# Editing a minibinder against Porphyromonas adenosylhomocysteine nucleosidase

Our target was adenosylhomocysteine nucleosidase from Porphyromonas: MDTNKPLRYGGATKILLVAAMPKEVQELLPLFSEPPKKEVSPLGFEGWKGTTHKGQSLLVLTTGIGKVSAAVATTEAIHLFAPSLILNIGVSGTLSTSVERGDIVVANWVCYHDVYCGAEIPYGQVQGYPLRYPVETSLVEKFRETEVPFHLGGVACGDRFLSSPAEFSFIKANFPDALALDMESAAVAQTAYIHRLPLMVIRLISDTPDRADGYAQYRRFWGEKAFRSERFAAIHKLINAI

Our starting minibinder was: MTELEKIFAHLKEHMSKEDYEEFVELYNKIEESDSDLGSLKLNIKPNGDALLYLADYELGIIFWFVIKK

All the structures and outcomes here were computed, not measured.

## The binder's sheet and its loops

We began with two binder edits, L37D and L51M. Leu37, in a loop, rested against the target's Lys23 and Trp222, and Leu51, on the second strand, against the target's Glu34 and Pro35. With both edits, predicted binding came out far weaker than for the starting design. No reliable complex emerged, and neither edit could be blamed alone.

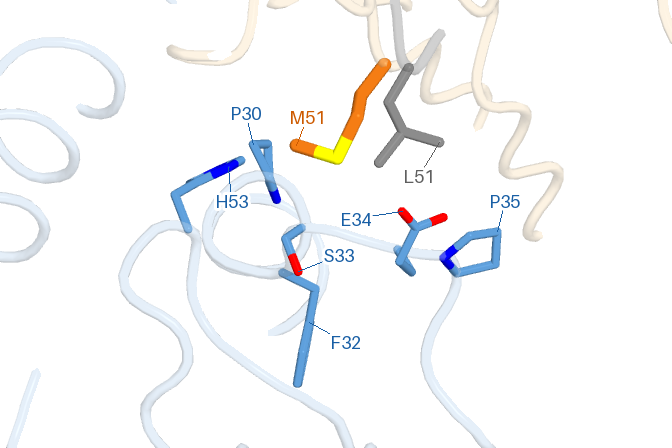
L51M near target Ser33, Glu34 and Pro35, with the old side chain gray, the new one orange and target residues blue. In every panel, a dashed line is a polar contact in that particular model; the text counts only contacts that most of the models share.

Next came S39V with Y53F. Ser39, on the binder's first strand, touched target Gln26 and hydrogen-bonded to Glu27. Binder Tyr53 covered target Leu29 and Pro30 and hydrogen-bonded to the Gln26 backbone. The pair was predicted to enhance affinity, and this variant became the current lead. Both hydrogen bonds went, but valine lay against Gln26 and Glu27, and phenylalanine kept the ring's contacts. Added packing may have outweighed the loss.

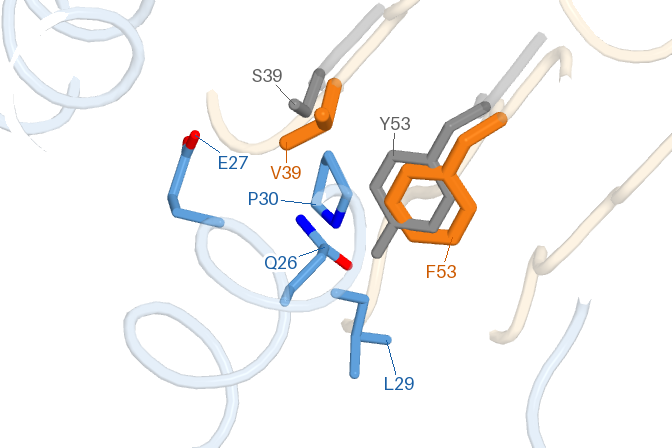
Y53F and S39V with target Gln26, Glu27, Leu29 and Pro30.

D36E and W64M followed. The binder's Asp36 touched target Gly223 and bonded through its backbone to Arg228, while Trp64, on the binder's third strand, spanned target Leu29, Pro35 and Pro36. With these edits made, binding was expected to be far poorer. The binder could not be placed reliably, leaving the cause open.

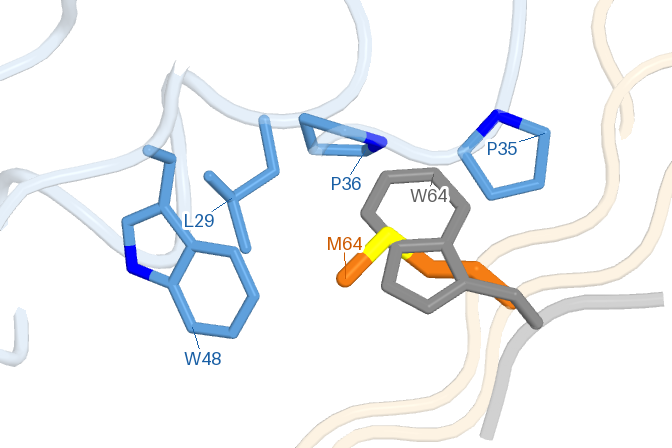
W64M with target Leu29, Pro35, Pro36 and Trp48.

Y57F changed a loop tyrosine that touched target Pro22 and bonded through its backbone to Gln26. Predicted binding came out about equal to that of the current lead, which stayed. Phenylalanine kept those interactions and also leaned on Gln26, so the hydroxyl seemed dispensable.

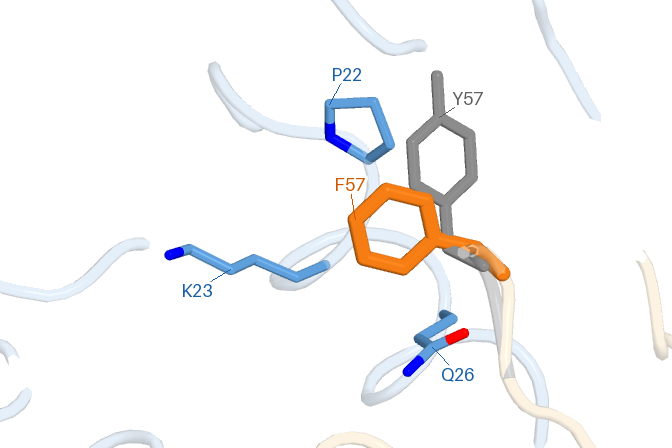
Y57F with target Pro22, Lys23 and Gln26.

## The first helix, the glycine loop and the second strand

L11A shortened a leucine in the binder's first helix that had no lasting contact with the target. It was predicted to enhance affinity greatly and was carried forward. Alanine made no steady contact either, so the contacts did not explain the gain. Perhaps it changed how the binder's own fold settled.

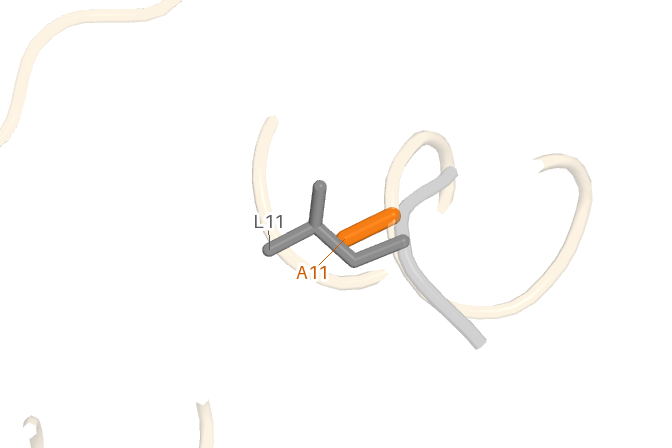
L11A, with no target residue close enough to be drawn.

G38I put a branched side chain on a loop glycine whose backbone hydrogen-bonded to target Arg228. Binding was expected to be far poorer than for the current lead. No dependable bound structure resulted. Glycine fits tight spaces and unusual backbone angles, and this loop may have needed either property.

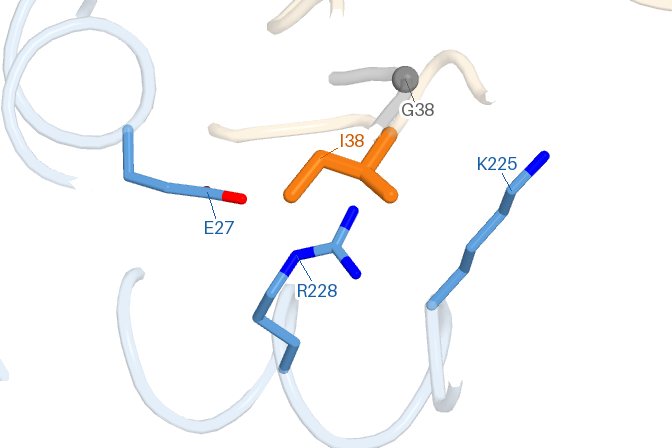
G38I laid onto the earlier design's pose, with target Glu27, Lys225 and Arg228.

L51F and A55L enlarged two second-strand residues: the leucine against target Glu34 and Pro35, and an alanine that grazed target Gln26. Predicted binding came out far weaker. The placement was uncertain, though crowding at either site was a plausible cause.

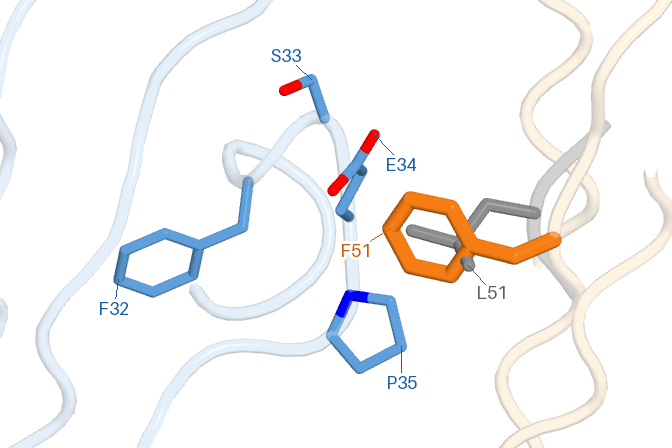
L51F with target Phe32, Ser33, Glu34 and Pro35.

What about L51T, a shorter, more polar side chain over target Glu34 and Pro35? It was predicted to reduce affinity sharply. Threonine only brushed target Ser33. Binder Lys45 also lost its hydrogen bond to that serine's backbone, and binder Trp64 left target Trp48, suggesting that leucine helped seat the surrounding sheet.

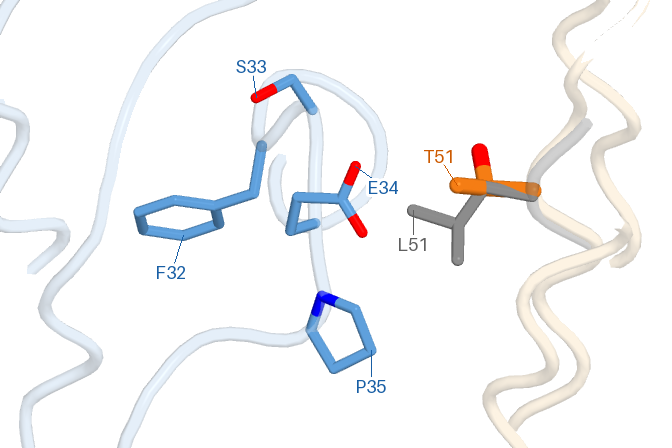
L51T with target Phe32, Ser33, Glu34 and Pro35.

## The aromatic side chains

F53Y restored the hydroxyl on the ring over target Leu29 and Pro30, while F63E replaced a third-strand residue with no steady target contact. Binding was expected to be better, and this variant became the current lead. Tyrosine regained its hydrogen bond to the target's Gln26 backbone and also pressed against that residue, while glutamate stayed out of the interface. The bond may have helped, but neither edit was tested alone.

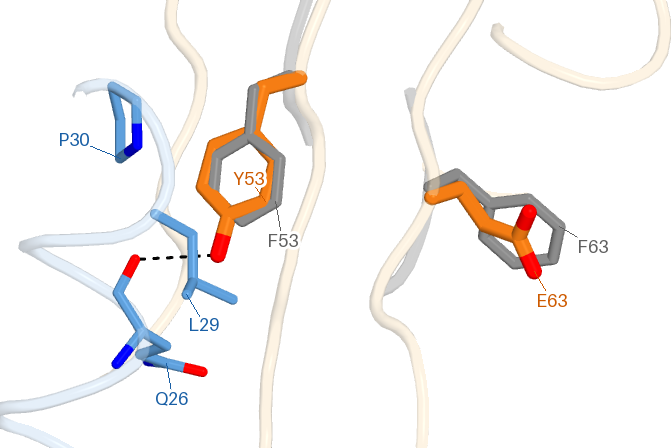
F53Y and F63E, with target Gln26, Leu29 and Pro30.

Y57E came with W64F. The tyrosine met target Pro22 and Gln26, and the tryptophan covered target Leu29, Pro35, Pro36 and Trp48. With both edits, predicted binding came out weaker. Glutamate kept the tyrosine's contacts, but phenylalanine missed Trp48, and binder Ile62 now touched target Leu29. Either the smaller ring or the new charge could have been responsible.

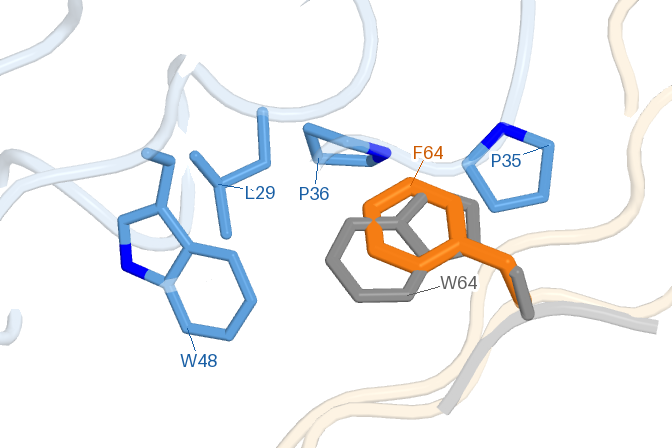
W64F with target Leu29, Pro35, Pro36 and Trp48.

W64Y altered only the tryptophan on that nonpolar patch. Compared with the current lead, it was predicted to reduce affinity. Tyrosine kept target Pro35 and Pro36 and hydrogen-bonded to the Leu29 backbone, but lost the packing against Leu29 and Trp48. Binder Ile62 again reached target Leu29. Apparently these gains could not replace tryptophan's broad surface.

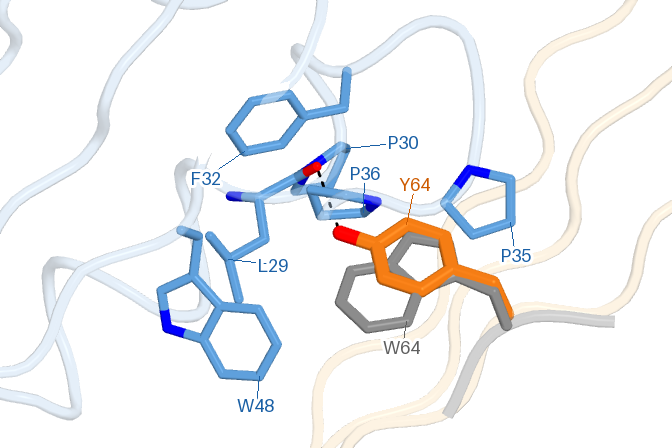
W64Y with target Leu29, Pro35, Pro36 and Trp48.

## Around the target's Glu27 and Glu34

L51G removed the side chain lying against target Glu34 and Pro35. Binding was expected to be far poorer. Glycine held no steady contact, so lost packing was the likely cause, perhaps along with a looser strand.

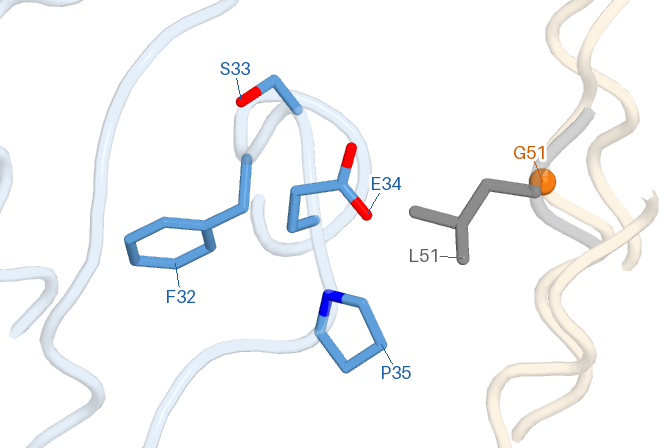
L51G with target Phe32, Ser33, Glu34 and Pro35.

V39E put a charge where valine touched target Gln26 and Glu27. Predicted binding came out far weaker. There was no trustworthy complex to inspect, but repulsion from the negatively charged Glu27 was a reasonable guess.

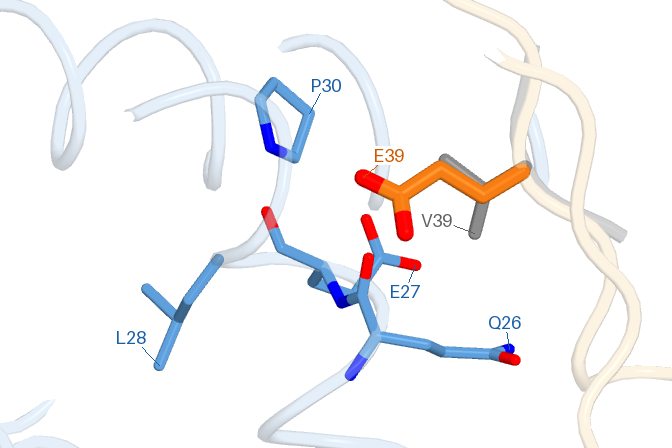
V39E laid onto the earlier design's pose, with target Gln26, Glu27, Leu28 and Pro30.

K45S replaced a first-strand lysine that formed a salt bridge with target Glu34. It was predicted to reduce affinity. Serine, short and uncharged, made no lasting contact, which suggested that the charge pair had been contributing.

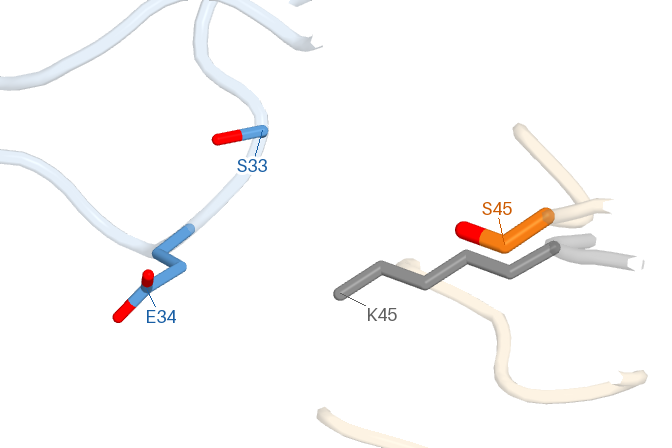
K45S with target Ser33 and Glu34.

V39S returned the valine against target Gln26 and Glu27 to the starting serine. Binding was expected to be poorer. Serine still touched Gln26 and traded packing for a hydrogen bond at Glu27. Elsewhere, binder Leu37 gained a backbone bond to target Arg228, and binder Ile62 met target Leu29. Even so, valine seemed the better fit, through its packing or its preference for strands.

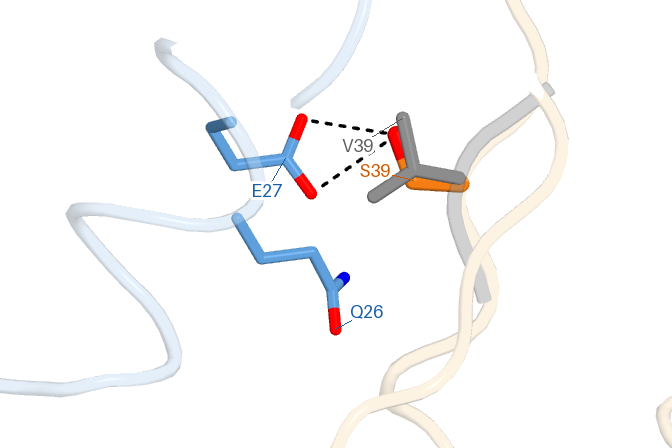
V39S with target Gln26 and Glu27.

## The loop facing the target's Trp222 and Arg228

L37D, now alone, replaced the leucine against target Lys23 and Trp222. Predicted binding came out weaker than for the current lead. Aspartate kept only the backbone hydrogen bond to target Gln26, probably being too short and polar for that surface. The drop was smaller than with L51M alongside, hinting that methionine had added a cost, although the parent designs differed.

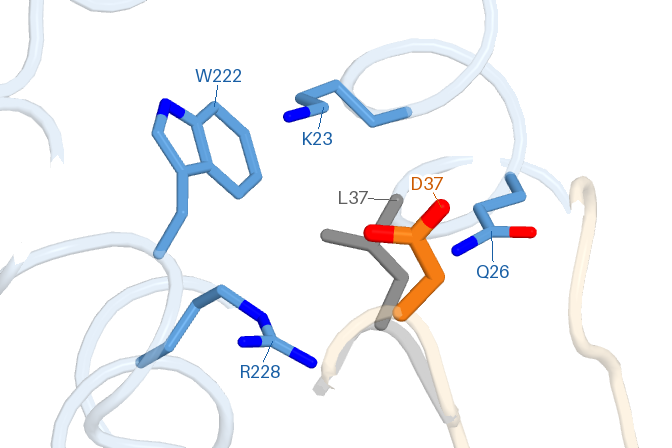
L37D with target Lys23, Gln26, Trp222 and Arg228.

G38Y added a ring to the glycine whose backbone bonded to target Arg228. It was predicted to reduce affinity greatly. Tyrosine made no steady contact, and the losses spread: binder Glu31 lost its salt bridge to target Lys225, binder Leu37 left target Lys23, and binder Trp64 left target Trp48. As with isoleucine, bulk here seemed to unseat the binder.

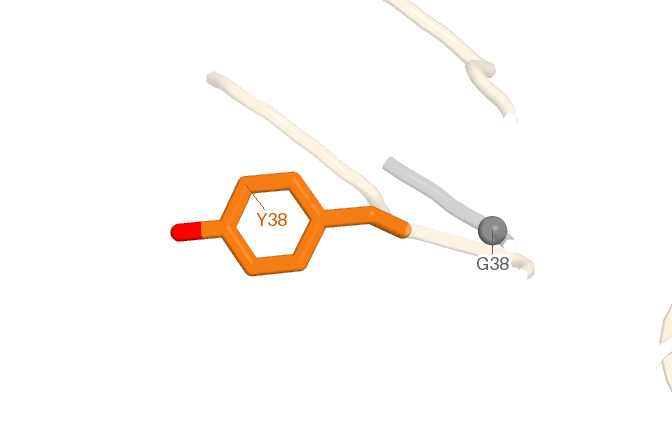
G38Y with the old binder laid onto the new pose and no target residue close enough to be drawn.

L37V and L51N changed the leucine against target Lys23 and Trp222 and the one against target Glu34 and Pro35. Binding was expected to be poorer. Valine kept Lys23 but missed Trp222, and asparagine exchanged packing for a hydrogen bond to the target's Ser33 backbone. Binder Tyr57 gained packing against target Lys23 and Gln26. These new contacts may explain why the drop was milder than in other variants at position 51.

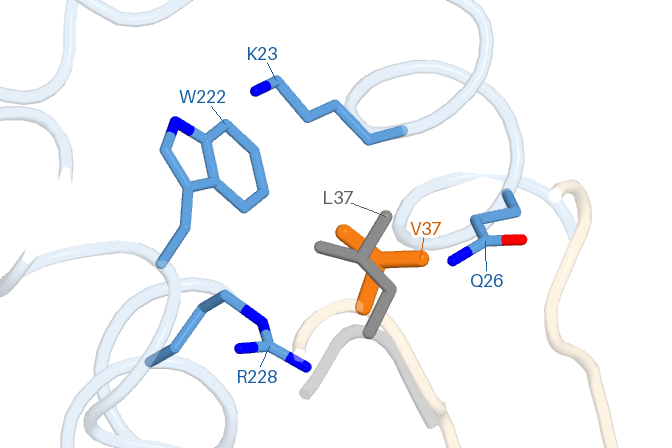
L37V with target Lys23, Gln26, Trp222 and Arg228.

## The whole interface

The best design overall carried L11A, S39V and F63E, with Tyr53 restored, and was predicted to bind far better than the start: MTELEKIFAHAKEHMSKEDYEEFVELYNKIEESDSDLGVLKLNIKPNGDALLYLADYELGIIEWFVIKK

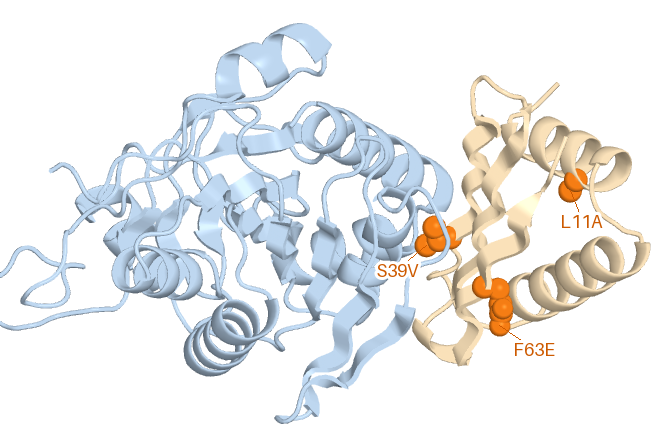
The final complex, with the target pale blue, the binder pale orange and side chains that differ from the start as orange spheres.

So what did this target want? In the binder's loop, the predictions favored leucine at 37, long enough to reach target Trp222, and glycine at 38, with its backbone bonded to target Arg228. Along the sheet, they favored valine at 39 beside target Glu27, a positive lysine at 45 opposite target Glu34, and leucine at 51 over target Glu34 and Pro35. They also favored an aromatic ring at 53 over target Leu29 and Pro30, and a full-sized tryptophan at 64 reaching target Trp48. Tyrosine and phenylalanine served about equally at 57, and away from the interface, alanine was strongly preferred to leucine at 11.

The predictions argued against bulk at 38, negative charge at 37 or 39, and smaller side chains at 45, 51 or 64. At 39, 51 and 64, variants that traded nonpolar packing for a hydrogen bond were all predicted to bind more weakly.